A tyrosine juts from a loop of the F5/8 type C domain of human Contactin-associated protein 1, beside strands bearing both hydrophobic and basic side chains. This surface is the target of a 120-residue nanobody.

Target sequence: CDEELVGPLYARSLGASSYYSLLTAPRFARLHGISGWSPRIGDPNPWLQIDLMKKHRIRAVATQGSFNSWDWVTRYMLLYGDRVDSWTPFYQRGHNSTFFGNVNESAVVRHDLHFHFTARYIRIVPLAWNPRGKIGLRLGLYGC

Starting nanobody: QLQLVESGGGLVQPGGSLRLSCAASGFNFRWFYMAWVRQPHGKGLEYIATISFNGSPKYYSDSVKGRFTISRDNAKNTLYLQMNSLKPEDTAMYYCARLIDPGTKDIDYKGQGTQVTVSS

Predicted starting complex, target first:
Amino acid sequence: CDEELVGPLYARSLGASSYYSLLTAPRFARLHGISGWSPRIGDPNPWLQIDLMKKHRIRAVATQGSFNSWDWVTRYMLLYGDRVDSWTPFYQRGHNSTFFGNVNESAVVRHDLHFHFTARYIRIVPLAWNPRGKIGLRLGLYGC
Amino acid sequence: QLQLVESGGGLVQPGGSLRLSCAASGFNFRWFYMAWVRQPHGKGLEYIATISFNGSPKYYSDSVKGRFTISRDNAKNTLYLQMNSLKPEDTAMYYCARLIDPGTKDIDYKGQGTQVTVSS
Repeated sequence: CDEELVGPLYARSLGASSYYSLLTAPRFARLHGISGWSPRIGDPNPWLQIDLMKKHRIRAVATQGSFNSWDWVTRYMLLYGDRVDSWTPFYQRGHNSTFFGNVNESAVVRHDLHFHFTARYIRIVPLAWNPRGKIGLRLGLYGC
Repeated sequence: QLQLVESGGGLVQPGGSLRLSCAASGFNFRWFYMAWVRQPHGKGLEYIATISFNGSPKYYSDSVKGRFTISRDNAKNTLYLQMNSLKPEDTAMYYCARLIDPGTKDIDYKGQGTQVTVSS
């Protein structure tokens, strides 16, 4: 049970709070893609949302920055739920309860979750990003 | 805009009580762990209490344990600190803070603070 779940999704299953340009819309937030998602500048509450279309057990999350850019997320948290109006924040136990992200635009940083959850909807909430760029994100979710 | 606005500070005699409030706006308050930190005049920040996103207190410093109670009301987007049996040592500027990592106590935003002065 380690399928990458985001890549095969139709574009309509990837949503966001906002996007910076048409070329950084949520549909570009797939691992190894040619761009990435960026919210509009000044979005006070940025998030990227994945509709997996049905409940999946999620065991891992992975991120990249945006292709060939200065844009990457350095820290983020996850939300999950079965309805878009009802979210549970995911916090791991121990010292690193949220997730360190990327330090460059290209490397994939994967976290195997300490606890798996089952959900249809996942949100990624950027908490910090490259100060010399902006939020840029490509996302993988792993499970079944 | 993300804002944390503390209130409820003031002058109180030793042994007295105060309740601090922190009004949060501009973000989804109920998703985040929150903290109270304080800074006595001329000294560094002291991390005094934390509370989970769902209202479970997670940490109290030894200096306030048993005397202070952190709580929150997610419907009102408000964080509280009930301070009982106040001592002159509790005199400080008190700040409400949002945690981005409760495990490492990493804060990404704090308010302007409210002054608490405990004096006879």

All structures and binding effects here are predicted by computation, not measured. Numbering runs sequentially along each chain, without an antibody scheme, and residues belong to the nanobody unless marked as the target's. Each mutant is compared with the baseline, the best design so far.

Problem: What does D106E do to the starting nanobody?

Solution: Predicted affinity rises, and this mutant becomes the baseline. Asp106 has no lasting partner, whereas Glu106 forms a salt bridge with Arg75 on a target strand. The extra methylene probably brings the negative charge within reach.

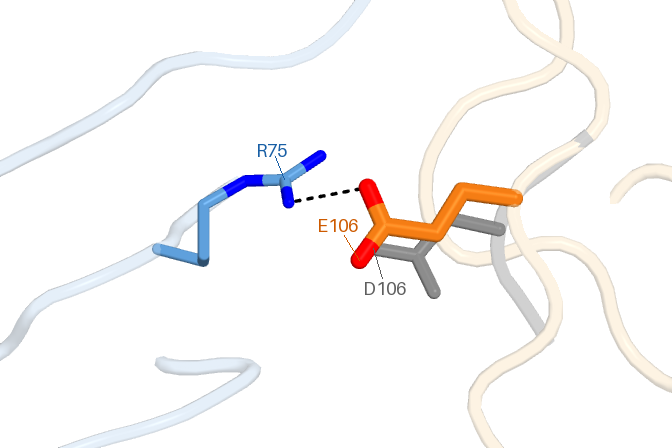
D106E near target Arg75, with the old side chain gray, the new one orange and target residues blue. Here and below, any dashes link polar atoms that lie close in one sampled model; some don't hold up in repeat predictions, and the text doesn't count them.

Problem: How does N28T fare?

Solution: It is predicted to be harmless, and the baseline stays. Asn28 only grazes target loop residue Asn45, while Thr28 hydrogen-bonds to it through both backbone and side chain. These bonds may merely replace bonds to water.

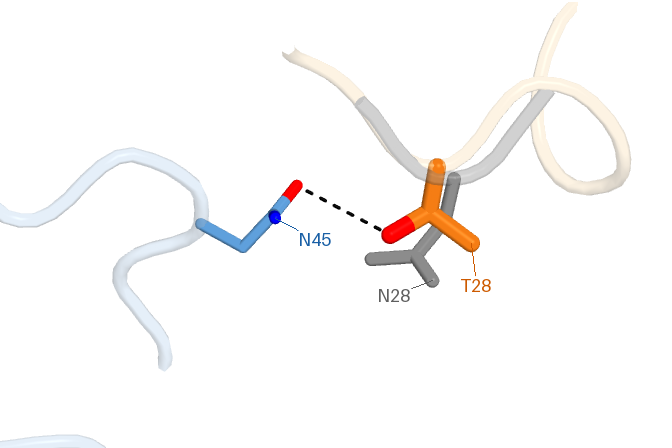
N28T beside target Asn45.

Problem: What follows from I100L?

Solution: Predicted affinity is essentially unchanged, so Ile100 remains. Both isomers rest against target Arg75 and Leu127 and make a backbone hydrogen bond to target Thr98, suggesting that the branch point matters little.

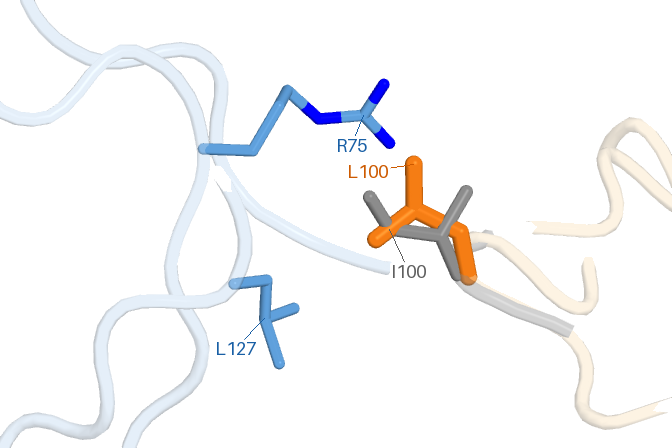
I100L with target Arg75 and Leu127.

Problem: What is the effect of D108Q?

Solution: Predicted affinity falls sharply, and the baseline stands. Unlike the unengaged Asp108, Gln108 hydrogen-bonds to the backbone of target Leu127. However, Phe32 leaves that leucine, and Ile100 loses its bond to target Thr98. In this setting, the rearrangement may cost more than the new bond returns.

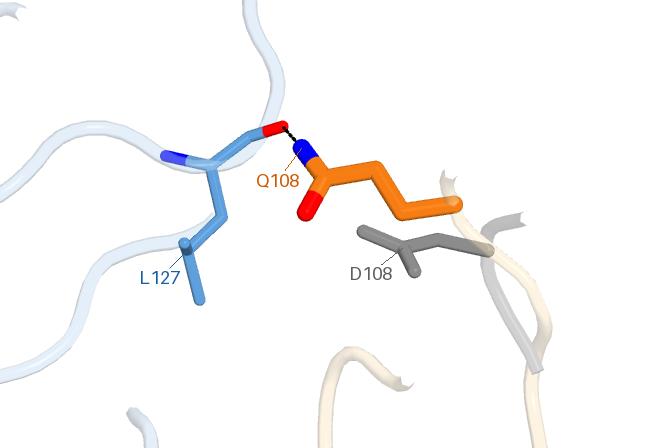
D108Q beside target Leu127.

Problem: How do Y33E, F53M and P102H perform together?

Solution: They are predicted to be very damaging and are dropped. All three original rings lie against target Tyr91, with Phe53 also meeting target Pro89. The mutant cannot be placed reliably; loss of this nonpolar cover is a plausible cause, but no single mutation can be blamed.

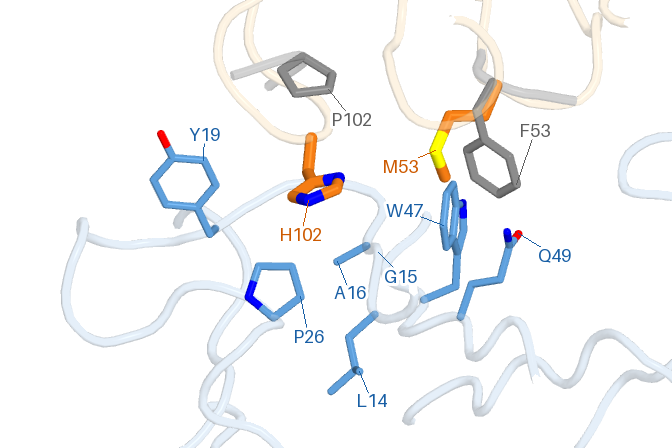
P102H and F53M, with the old binder laid onto the new pose, near target Tyr19, Pro26 and Trp47.

Problem: What happens with W31F, F53I and I100E?

Solution: Predicted affinity decreases greatly, leaving the baseline in place. Originally, Trp31 nestles against target Leu79, Trp87 and Pro89, Phe53 against target Pro89 and Tyr91, and Ile100 against target Arg75 and Leu127. No dependable pose emerges for the mutant. Smaller side chains plus a new charge may suit these largely nonpolar contacts poorly.

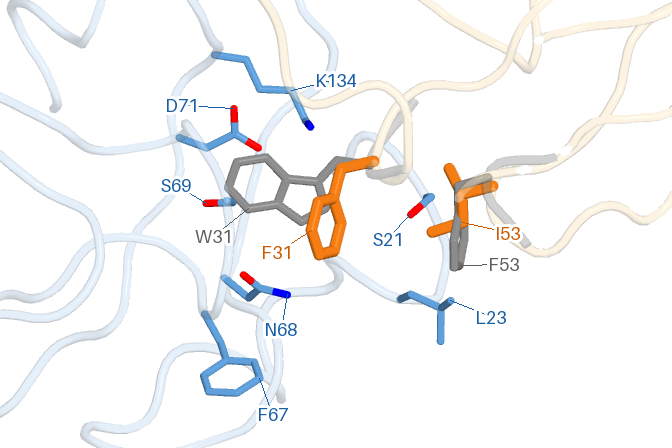
W31F and F53I, with the old binder laid onto the new pose, near target Leu23, Phe67 and Asn68.

Problem: What does N28S do?

Solution: It is predicted to diminish binding and is not kept. Ser28 hydrogen-bonds to target Asn45, which Asn28 only brushes, while Trp31 and Phe53 lose contacts with target Tyr91. Threonine bonds to the same asparagine without penalty, so the local contact does not explain the decline.

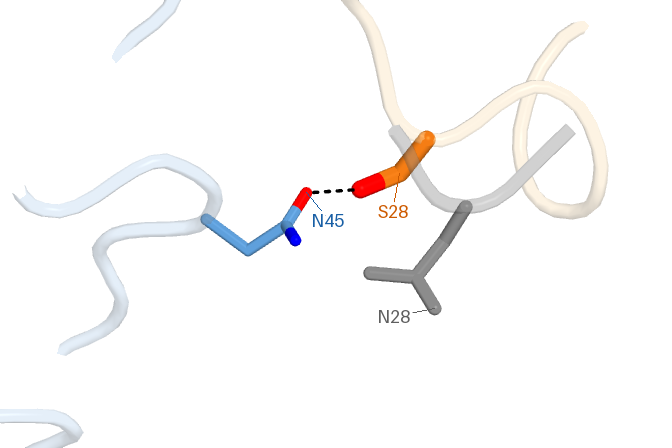
N28S beside target Asn45.

Problem: How does Y33W compare with the baseline?

Solution: Predicted affinity increases slightly, and Trp33 is carried forward. Both rings lean on target Tyr91, and the larger indole may cover it more fully. Elsewhere, Tyr59 meets target Arg93, and Phe53 trades target Tyr91 for target Thr88.

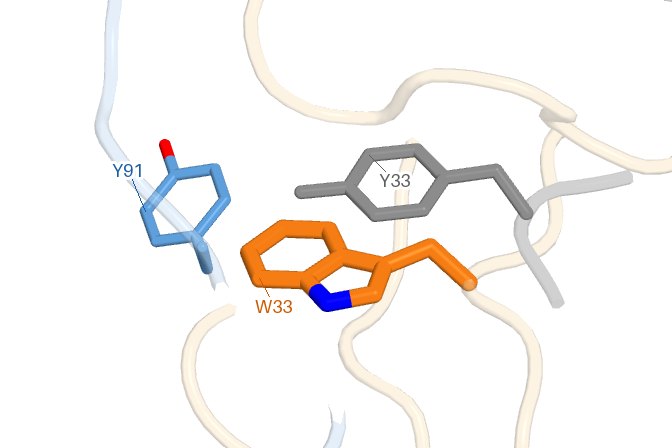
Y33W with target Tyr91.

Problem: What about W33F?

Solution: It is predicted to be tolerated, without displacing the baseline. Phe33 still lies against target Tyr91, although Tyr59 parts from target Arg93. The indole nitrogen appears dispensable for this aromatic contact.

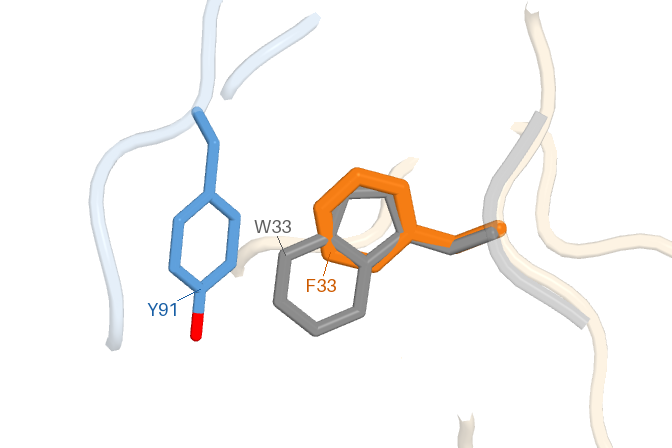
W33F with target Tyr91.

Problem: What results from W31L, I100L and G103D?

Solution: The combination is predicted to be severely harmful and is discarded. In the baseline, Trp31 touches target Leu79 and Val125, and Gly103 shares a backbone hydrogen bond with target Gly94. The mutant's placement is uncertain. Because I100L alone is neutral in an earlier baseline, suspicion falls on the other mutations.

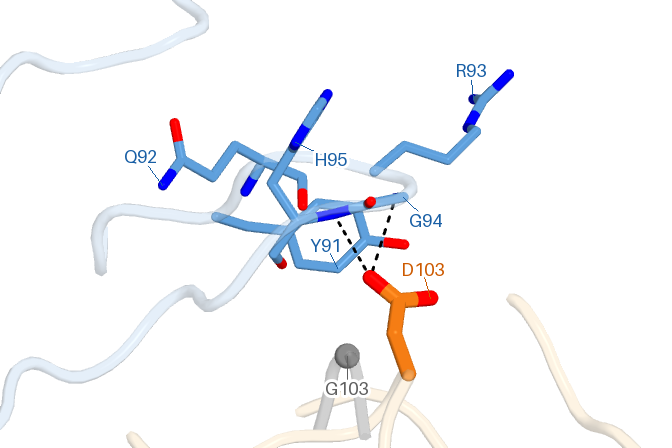
G103D, with the old binder laid onto the new pose, near target Tyr91 through His95.

Problem: How do N28T, R30E and G103D fare?

Solution: Predicted affinity falls, so none is retained. Thr28 keeps a hydrogen bond to target Asn45, and Glu30 skims target Pro89 where Arg30 has no stable partner. Asp103, like glycine, bonds to target Gly94, but Asp101 loses its salt bridge with target Arg75, which may account for the drop.

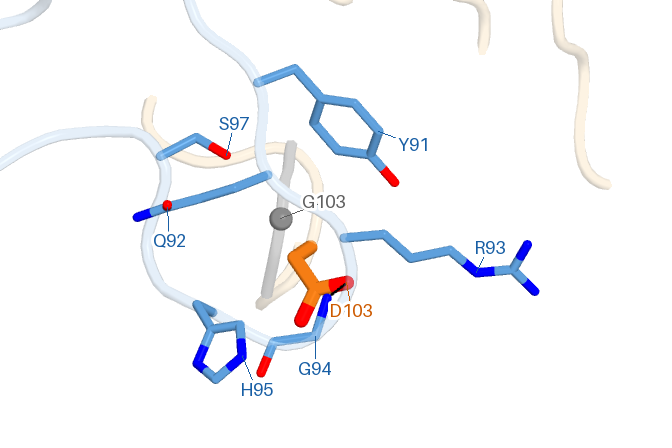
G103D with target Tyr91 through His95, and Ser97.

Problem: What is the effect of D101Q?

Solution: It is predicted to diminish binding drastically, and Asp101 stays. The aspartate pairs with target Arg75 and hydrogen-bonds to target Ser97 and Thr98, whereas glutamine yields no trustworthy pose. A short, charged side chain probably ties strand and loop together in a way the longer, neutral amide cannot.

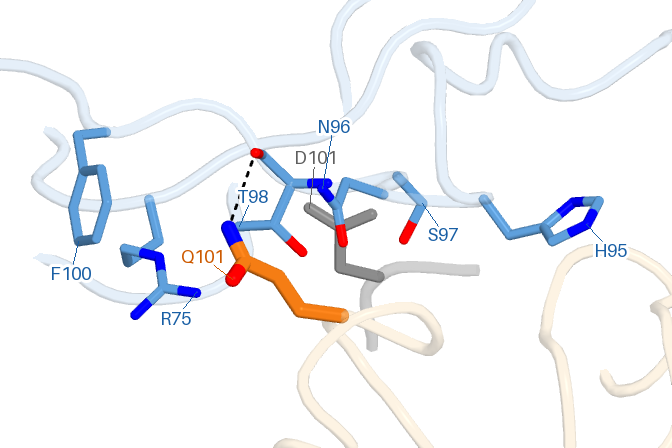
D101Q with target Arg75, Asn96, Ser97 and Thr98.

Problem: What does W31F do alone?

Solution: Predicted affinity holds steady, as does the baseline. Trp31 contacts target Leu79 and Val125, while Phe31 settles against target Leu79, Trp87 and Pro89. This hydrophobic patch seems broad enough to accept either ring.

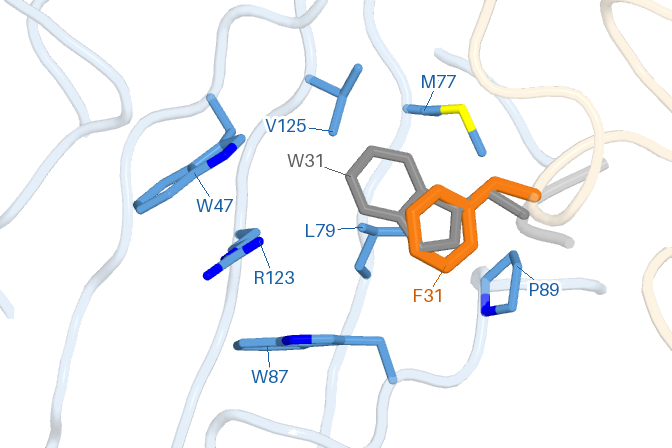
W31F with target Leu79, Trp87, Pro89 and Val125.

Problem: What if W31F comes with W33I and Y59A?

Solution: Predicted affinity decreases steeply, and the mutant is set aside. Phe31 keeps to the hydrophobic patch and Ile33 still touches target Tyr91, but Ala59 gives up target Arg93, and Ile100 loses its bond to target Thr98. Since W31F alone is neutral, removing the ring at 33, 59 or both is the likelier cause.

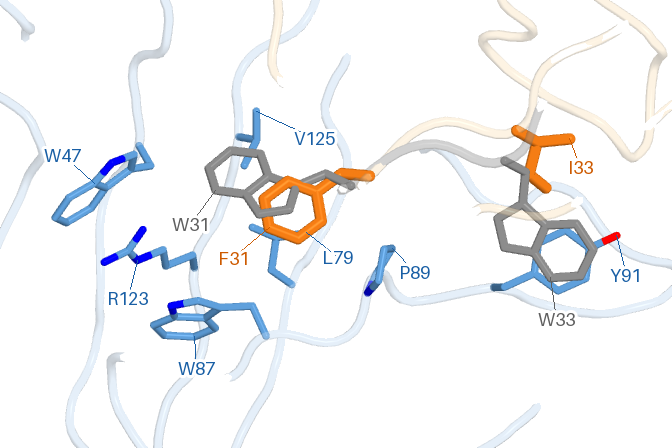
W31F and W33I with target Leu79, Trp87, Pro89 and Tyr91.

Problem: How do N28T, N54D and G103D perform?

Solution: They are predicted to be harmful, so the baseline continues. Position 28 still bonds to target Asn45, and position 54 remains unengaged. Asp103 adds hydrogen bonds to target Tyr91 and His95, yet target Arg93 loses Tyr59 and lies near Lys58. Repulsion between those positive charges may contribute.

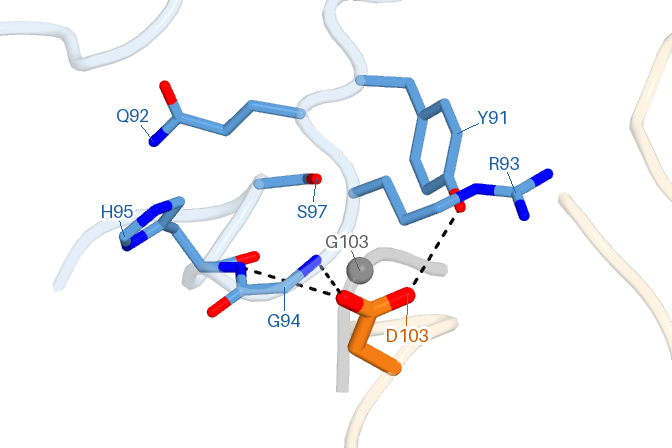
G103D with target Tyr91, Arg93, Gly94 and His95.

Problem: What follows from P57D, G103D and D108L?

Solution: Predicted affinity falls a long way, and the set is dropped. Two idle positions gain partners: Asp57 forms a salt bridge with target Arg93, and Leu108 takes over target Leu127 from Phe32. Asp103, however, lacks glycine's bond to target Gly94 and scarcely reaches the loop. Every mutant containing G103D fares worse, which suggests a poor fit, though none isolates it.

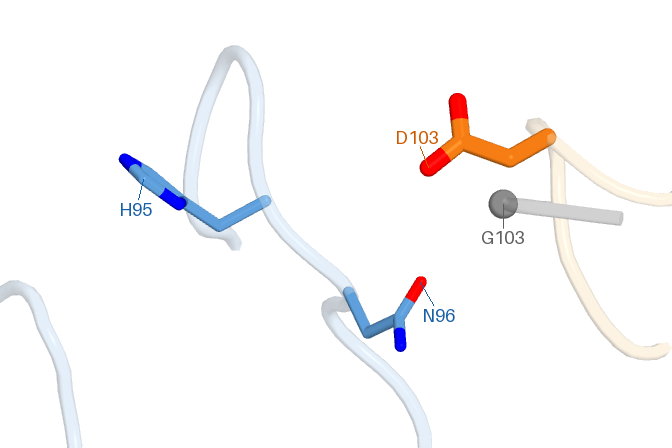
G103D, with the old binder laid onto the new pose, near target His95 and Asn96.

Problem: What follows from P57D, G103L and D108Q?

Solution: They are predicted to boost binding, and all enter the baseline. Asp57, like proline, has no lasting contact. Leu103 exchanges glycine's backbone bond for packing along target Gly94, His95 and Asn96, and Gln108 bonds to the backbone of target Leu127. The leucine's added surface may help, but the credit cannot be divided. D108Q alone is predicted to be very damaging in an earlier baseline, so its effect probably depends on context; here Ile100 keeps its bond to target Thr98.

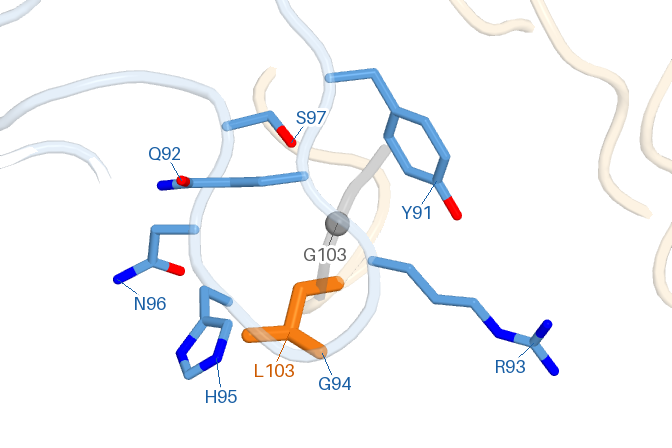
G103L with target Tyr91 through Ser97.

This mutant is the best overall. It carries Y33W, P57D, G103L, D106E and D108Q, and is predicted to bind far better than the start, with a confidently modelled interface.

Final nanobody: QLQLVESGGGLVQPGGSLRLSCAASGFNFRWFWMAWVRQPHGKGLEYIATISFNGSDKYYSDSVKGRFTISRDNAKNTLYLQMNSLKPEDTAMYYCARLIDPLTKEIQYKGQGTQVTVSS

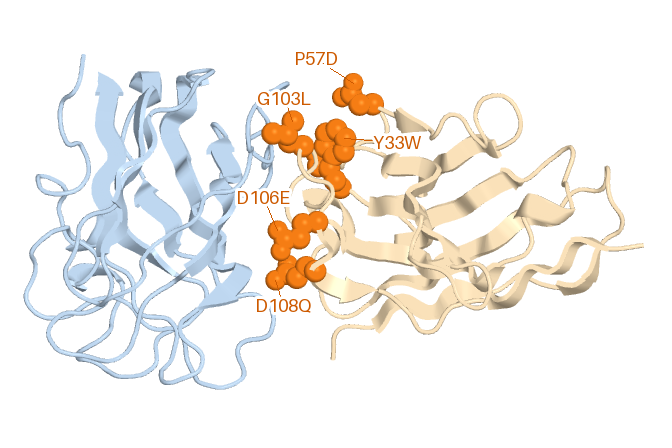
The final complex, with the target pale blue, the nanobody pale orange and side chains that differ from the start as orange spheres.

For this target, the predictions favor acidic side chains around its Arg75: a short aspartate at 101, which also bonds to target Ser97 and Thr98, and a longer glutamate at 106. They favor aromatic rings over the nonpolar surface, with tryptophan or phenylalanine at 31 for target Leu79 and at 33 for target Tyr91, supported by Phe32 on target Met77 and Phe53 on target Pro89. Isoleucine or leucine suits position 100, and leucine at 103 fits along the target loop when accompanied by Asp57 and Gln108.

The predictions argue against glutamine at 101, serine at 28, D108Q by itself, combinations with aspartate at 103, and removing several interface rings at once. An added hydrogen bond or salt bridge is no assurance of higher predicted affinity, especially when established contacts give way.